# Designing a minibinder for a Citrus beta helix protein

The target is a right handed beta helix domain-containing protein from Citrus, possibly just one domain of it.

Target sequence: MLSLSSLLQSHFRIHGGSLRASDDFSGNGHLIELRSSSSSSLYEYITLKELMLDSNFRGGGIAIINSIRTTVDNCYISHFTTAGISIQDGHETYIRNSFIGQHINIGGDDREKDFSGIGINITGNDNAVTDVVIFSASIGVMVQGQANMLTGL

Starting binder: DSLGNKFSLKINFAEGSAEGFRLEGFEKAAEEFEKIVNFAKKHPKASITLKIEIEGEDATATLKIKGEASEEEKKKAKEAAKAMAREMAREN

The predicted pose of the binder on its target:
Amino acid sequence: MLSLSSLLQSHFRIHGGSLRASDDFSGNGHLIELRSSSSSSLYEYITLKELMLDSNFRGGGIAIINSIRTTVDNCYISHFTTAGISIQDGHETYIRNSFIGQHINIGGDDREKDFSGIGINITGNDNAVTDVVIFSASIGVMVQGQANMLTGL
Amino acid sequence: DSLGNKFSLKINFAEGSAEGFRLEGFEKAAEEFEKIVNFAKKHPKASITLKIEIEGEDATATLKIKGEASEEEKKKAKEAAKAMAREMAREN
Repeated sequence: MLSLSSLLQSHFRIHGGSLRASDDFSGNGHLIELRSSSSSSLYEYITLKELMLDSNFRGGGIAIINSIRTTVDNCYISHFTTAGISIQDGHETYIRNSFIGQHINIGGDDREKDFSGIGINITGNDNAVTDVVIFSASIGVMVQGQANMLTGL
Repeated sequence: DSLGNKFSLKINFAEGSAEGFRLEGFEKAAEEFEKIVNFAKKHPKASITLKIEIEGEDATATLKIKGEASEEEKKKAKEAAKAMAREMAREN
């Protein structure tokens, strides 16, 4: 059965392009942050797709907080210290077709941030991660909550 | 209220990385977003943070620009950010 919500067009979509954190980026933020104070649906069906995000070892890529029906699709997210993608209190949030990890410099010796961070960090219910590649993170995927699905990892 | 349907979007356009960004779904907001992206493309050494906050019917935008650009161009980009926020709030 297709749910009506899965057939609805995104409320808005951000796609294409690349971001690289500056050397003075705070380290406590993400390159793209979506936050709602309520899961009551005013800001649902948001899509972030076809993005290249390089946190330059100064924070995270994408943070999605207290949101419903947000999709991260076909993104390349690298060099995070906190999380490549952080979903906090997510509901029906989907991550798919993406590459998330660190490019390790073999021979780099003060790269203590190599193998750092969490590739995908999820709290919440009914979220899904499908067909992603996670590489060279300290923790690949962390999930807390019920009815979350991980497939094609 | 302190939790009353607040929404925020923050995008950090750092060091010439804005090329190719597009917004769809909010026709008029997308027009204003394109102006901000074009500003970022013209100033690849500038660090630009767009923050949009919507709380109920109130919409605010902050465009923080770190780097060299004329005051006229900065003003136009900041006006586009404000317009973008208003259109996003209107579509809700």

Every structure and effect on binding here is a computed estimate, and none has been measured.

## The first strand and the hairpin

Q: Binder F7, in the first strand, rests against target F12, L34, Y43 and I46, while loop residue F21 covers target G16 through L19 and L51. F7→Y with F21→H would impair predicted recognition. True?

A: True, and severely. No reliable pose emerges. Both edits bring polar groups to largely nonpolar surfaces, a plausible cost, though this design cannot apportion it. The starting binder remains the incumbent, our best so far.

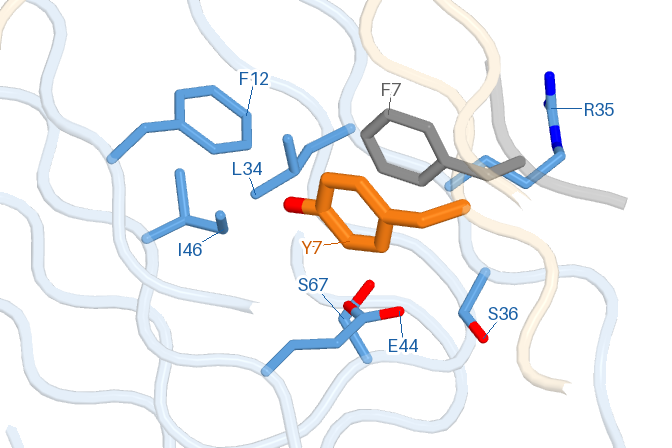
F7→Y near target F12, L34 and I46, with the old side chain gray, the new one orange and target residues blue. The close-ups each come from a single predicted structure, whose polar contacts are dashed; only those that persist from model to model count as bonds in the text.

Q: Binder S8, in the first strand, pairs backbone to backbone with target R35. Is S8→D likely to strengthen binding?

A: No, it probably weakens it, and the model cannot place the binder with confidence. An acid near an arginine looks attractive, but aspartate is a poor strand former and may disturb the pairing.

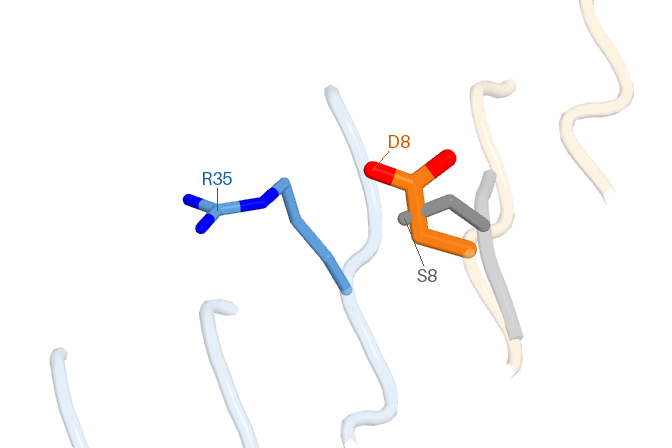
S8→D beside target R35.

Q: Binder F21 lies over target L19 and L51, and E91, in the second helix, only grazes target H11. Are F21→N and E91→S likely to harm binding?

A: Yes, likely harmful, with no dependable pose. Trading a large hydrophobic ring for a small amide is the more obvious suspect, although the edits are not separated.

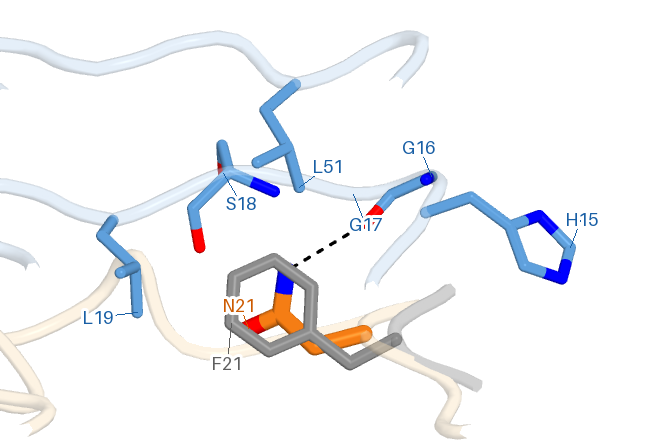
F21→N near target G16 through L19 and L51.

Q: Binder S8 pairs with target R35, and L23, in the second strand, leans on target F12. S8→Y with L23→E would impair predicted recognition. True?

A: True, by a wide margin, and the pose becomes uncertain. Glutamate may put a charge against an aromatic ring where leucine fitted well, but the bulky tyrosine could also contribute.

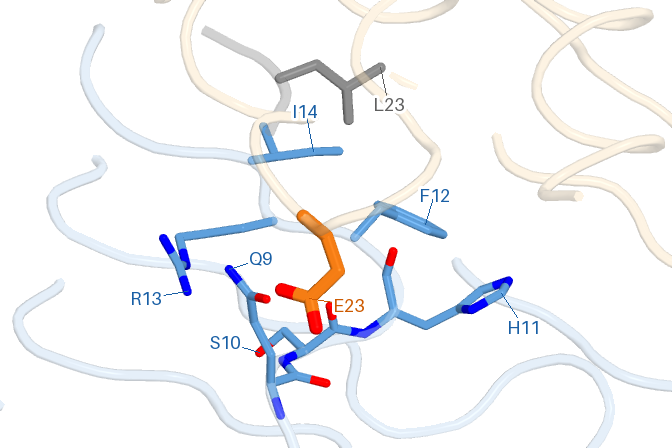
L23→E near target F12, with the variant laid onto the earlier design's pose.

Q: In the first strand, binder K6 hydrogen-bonds to target S37 through its backbone, and L9 nestles against target I14 and L34. Are K6→H and L9→Y likely to strengthen binding?

A: No, they probably weaken it. No trustworthy pose results. Tyrosine may be too large and polar for the leucine's place, though the histidine cannot be cleared.

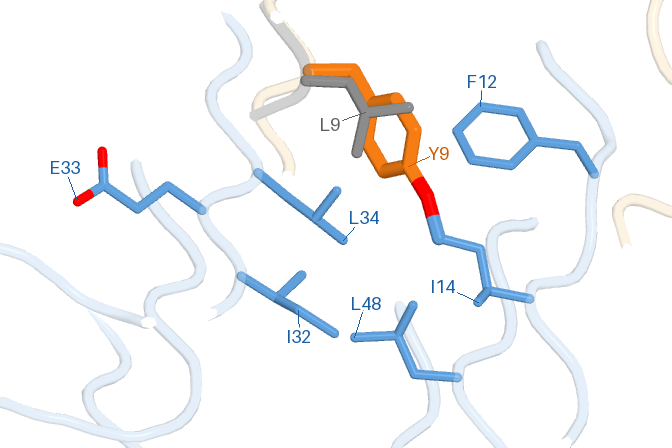
L9→Y near target I14, I32 and L34.

Q: Return to binder F21, over target G16 through L19 and L51. Is F21→H alone likely to harm binding?

A: Yes, likely harmful, again without a convincing pose. Histidine keeps a ring but is more polar, suggesting that this site values hydrophobicity. The loss is smaller than with F7→Y included, so that tyrosine probably carries its own cost. The starting binder is still the incumbent.

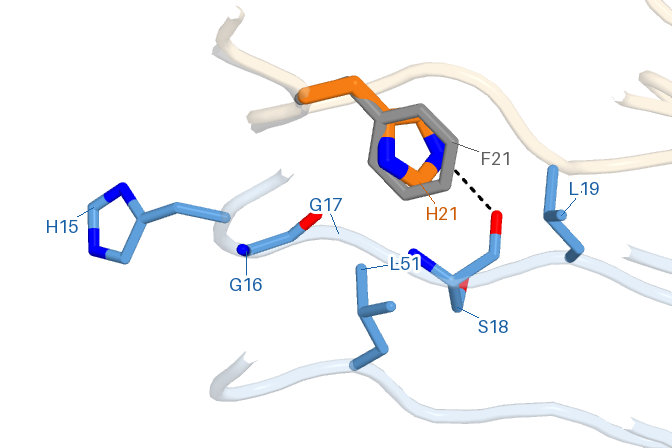
F21→H near target G16 through L19 and L51.

## The second strand and nearby loops

Q: Binder loop residue E15 touches target S22. In the second strand, R22 pairs with the backbone of target H15 and lies against that residue. E15→N with R22→H would impair predicted recognition. True?

A: Not true; predicted recognition improves, and both edits enter the incumbent. The new residues keep the old contacts. Binder F13 now reaches target L19, S17 gains a backbone hydrogen bond to target S18, and F26 leaves target H11. The loop may sit more favorably, but neither edit can claim the credit alone.

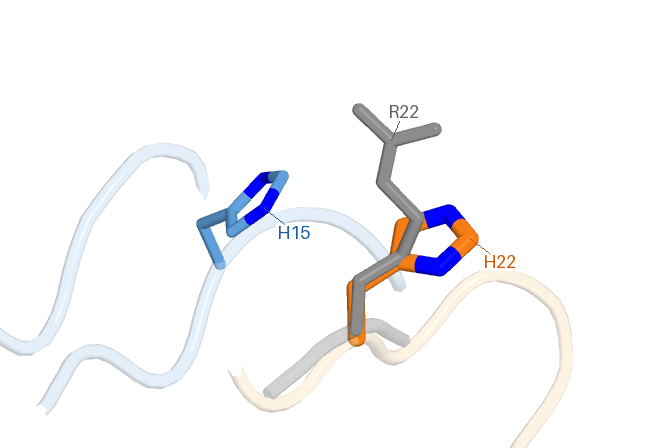
R22→H beside target H15.

Q: Binder F26, in the loop after the second strand, rests on target F12. Is F26→M likely to strengthen binding?

A: Yes, likely, and it is carried forward. Methionine still meets target F12, while binder S17 loses its new bond to target S18. A flexible hydrophobic chain may fit more easily than a ring, but the contacts do not explain the gain.

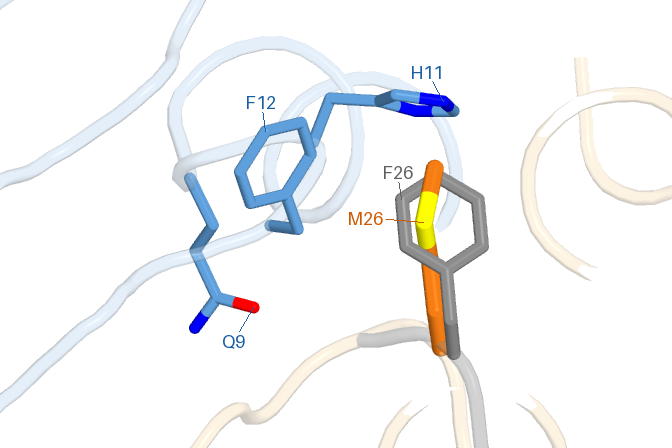
F26→M near target H11 and F12.

Q: Binder L9 sits against target I14 and L34, and loop residue A14 against target A21 and S22. Are L9→R and A14→Q likely to harm binding?

A: Yes, likely very harmful, with no credible pose. Burying arginine among hydrocarbons should be costly, and glutamine may crowd the alanine's space. Both replacements of L9 suggest a need for a compact nonpolar residue, though neither is tested alone.

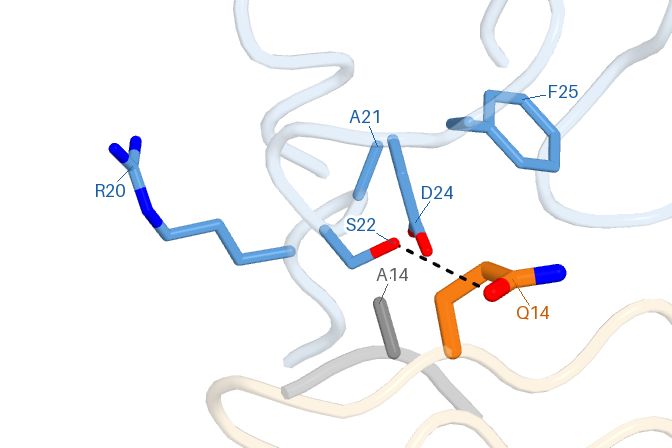
A14→Q near target R20, A21 and S22.

Q: Binder G4, in the opening loop, makes backbone hydrogen bonds with target S37, S39 and S40. F21 still covers target G16 through L19 and L51. G4→S with F21→M would impair predicted recognition. True?

A: Not true; predicted recognition improves, giving a new incumbent. S4 keeps only the link to target S37, and M21 settles against target I14 and L19. Binder S17 gains hydrogen bonds to target S18 and packing with target L19, while N15 eases away from target S22. Unlike histidine and asparagine, methionine keeps position 21 hydrophobic, and it may let the loop fit better. The serine could share the credit.

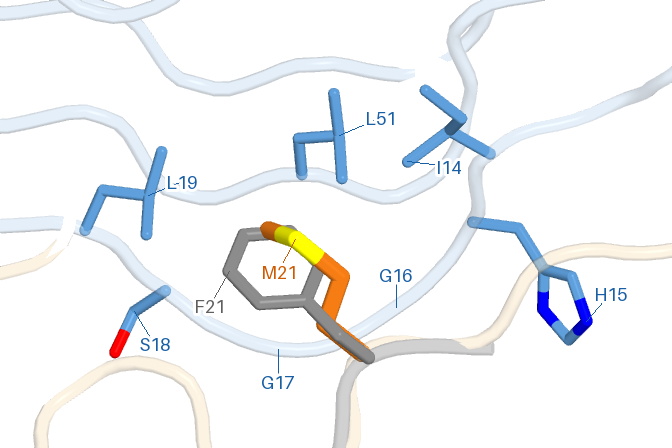
F21→M near target I14, L19 and L51.

## The loops and the fourth strand

Q: Binder N15 now only brushes target R20, A21 and S22, and E91 has no lasting target contact. Are N15→E and E91→N likely to strengthen binding?

A: No, probably neutral, so the incumbent stays. E15 skims target R20, N91 remains disengaged, and binder S17 loses its hydrogen bonds to target S18. Restoring glutamate at little apparent cost hints that R22→H mattered more in the earlier pair, although the background has changed.

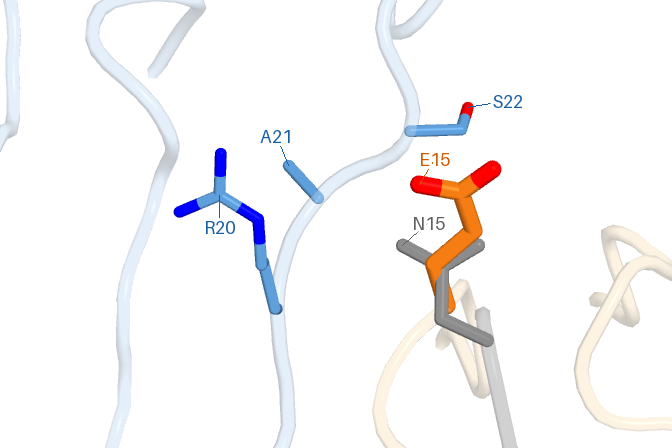
N15→E near target R20, A21 and S22.

Q: Binder K66, in the fourth strand, forms a salt bridge with target D24. Is K66→R likely to harm binding?

A: No, likely neutral, and lysine is kept. Arginine makes the same bridge, so either positive side chain seems to serve.

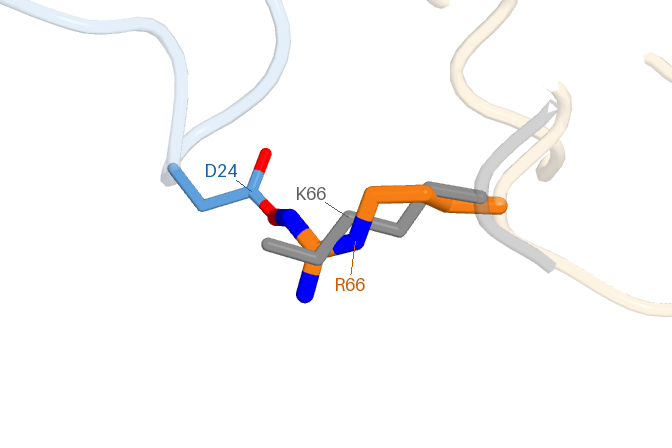
K66→R beside target D24.

Q: Binder loop residues S2 and E19 hardly reach the target, the former near its S37 and the latter near its G17 and S18. S2→D with E19→Q would impair predicted recognition. True?

A: Not true; predicted recognition stays steady, and neither edit is adopted. D2 makes no persistent contact and Q19 remains marginal. Both side chains probably face mostly water.

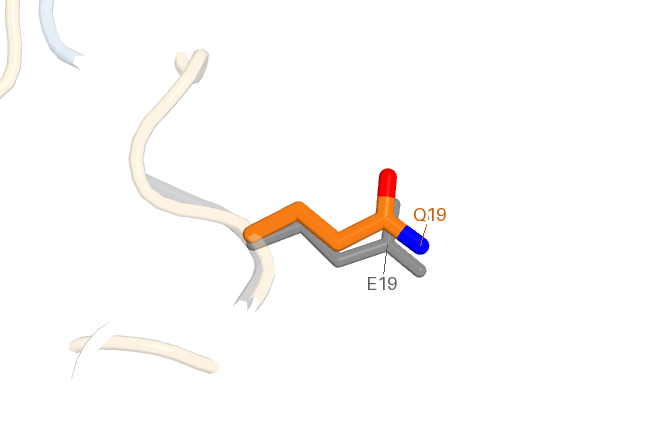
E19→Q, with no target residue close enough to be drawn.

Q: Binder S4 has a backbone hydrogen bond to target S37, and E19 grazes target G17 and S18. Are S4→E and E19→P likely to strengthen binding?

A: No, probably neutral, leaving the incumbent in place. Neither new residue holds a contact, and binder S17 again loses its bonds to target S18. These loop bonds appear dispensable.

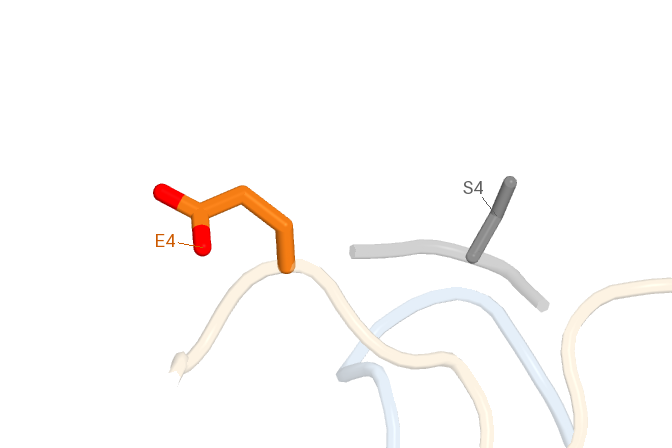
S4→E, with the old binder laid onto the new pose and no target residue close enough to be drawn.

Q: Binder N15 lies lightly against target R20, A21 and S22. Is N15→T likely to harm binding?

A: No, likely neutral, and asparagine stays. Threonine pairs with the backbone of target R20 and touches target S22, but binder S17 gives up some bonding to target S18 and its packing on target L19. The gains and losses may cancel.

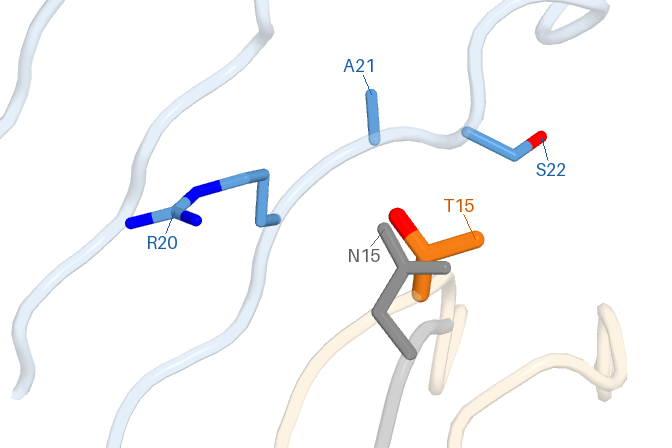
N15→T near target R20, A21 and S22.

## The paired strands and the second helix

Q: Binder N12, in the first strand, packs against target F25 and L31 and hydrogen-bonds to the backbone of target H30 and L31. E24, in the second strand, pairs with target R13, forms a salt bridge to it, and hydrogen-bonds to target H15. N12→G with E24→K would impair predicted recognition. True?

A: True, and greatly. G12 retains only backbone pairing with target L31. K24 keeps its other contacts but loses the bridge, placing like charges together. Binder H22 stops packing on target H15 and K66 loses its bridge to target D24, although K10 gains one to target E33. Lost packing and charge repulsion are both plausible causes.

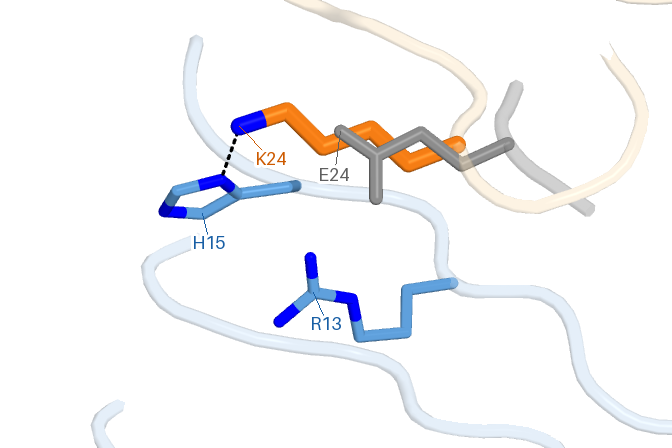
E24→K beside target R13 and H15.

Q: Take binder N12 again, against target F25, H30 and L31, along with S2, which skims target S37. Are S2→A and N12→M likely to strengthen binding?

A: No, probably neutral, so neither is retained. A2 has no stable contact. M12 preserves the packing and backbone pairing without asparagine's side-chain hydrogen bonds, and binder K10 again bridges to target E33. Set beside glycine, this suggests that filling the space matters more than those bonds.

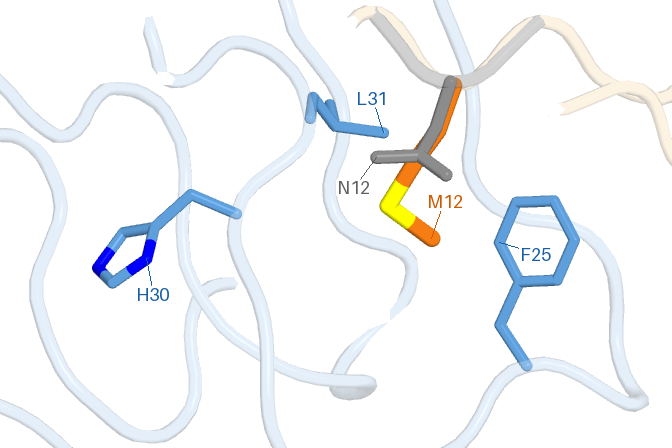
N12→M near target F25, H30 and L31.

Q: Binder E19 sits just within reach of target G17 and S18. M88, in the second helix, packs against target F12 and makes a backbone hydrogen bond to target Y43. Are E19→F and M88→Q likely to harm binding?

A: Yes, likely very harmful, and the incumbent stands. The pose shifts. F19 pairs with the backbone of target S18, while Q88 still touches target F12 but loses the bond to target Y43. Binder F7, L9 and A14 lose contact with target Y43, I14 and S22, respectively. A polar amide may unsettle the hydrophobic cluster. Position 19 has tolerated glutamine and proline, but a large ring there could also move the binder.

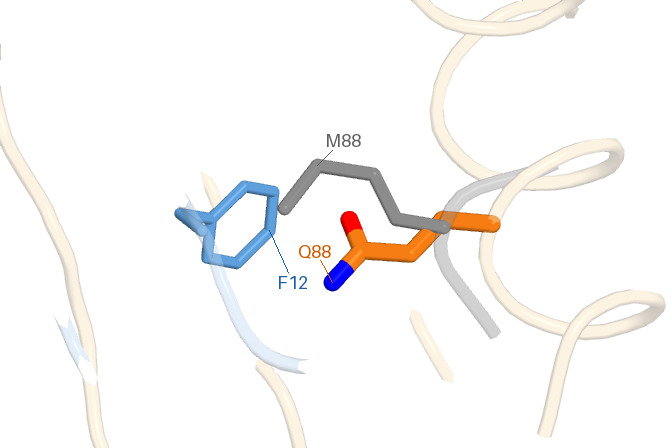
M88→Q beside target F12, with the old binder laid onto the new pose.

## What the target asks of a binder

The best design carries G4→S, E15→N, F21→M, R22→H and F26→M. It is predicted to be far better than the starting binder, with a confidently modelled interface.

Final binder: DSLSNKFSLKINFANGSAEGMHLEGMEKAAEEFEKIVNFAKKHPKASITLKIEIEGEDATATLKIKGEASEEEKKKAKEAAKAMAREMAREN

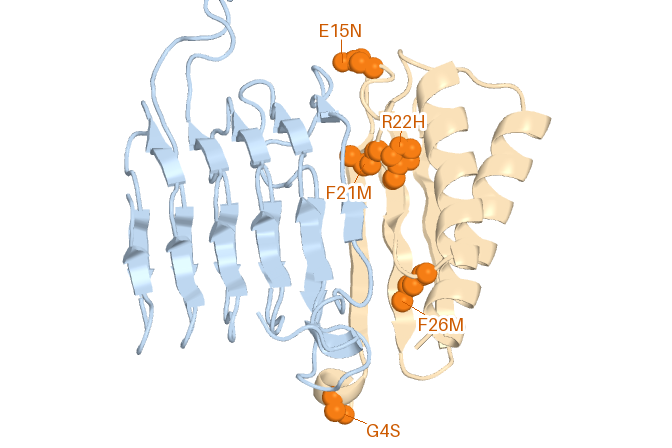
The whole final complex, with the target pale blue, the binder pale orange and side chains that differ from the start as orange spheres.

The predictions favor a binder that pairs its backbone with the target's: positions 6, 8, 10 and 12 along target S37, R35, E33 and L31, and positions 22 and 24 along target H15 and R13. Serine at 8 fares better than aspartate, and histidine suits 22.

They also favor hydrophobic side chains at binder positions 7, 9, 21, 23, 26 and 88, covering the surface around target F12, I14, L19 and L34. Methionine serves well at 21 and 26. Position 12 appears to need a side chain that reaches target F25 and L31. The preferred design sets an acid at 24 against target R13, and lysine or arginine at 66 against target D24. Binder positions 2, 4, 15 and 91 seem comparatively tolerant.

The predictions argue against polar or charged replacements in the hydrophobic cluster, and against combining glycine at 12 with a positive charge at 24. Most of these warnings come from paired edits, so the clearest are the two tested alone: aspartate at 8 and histidine at 21.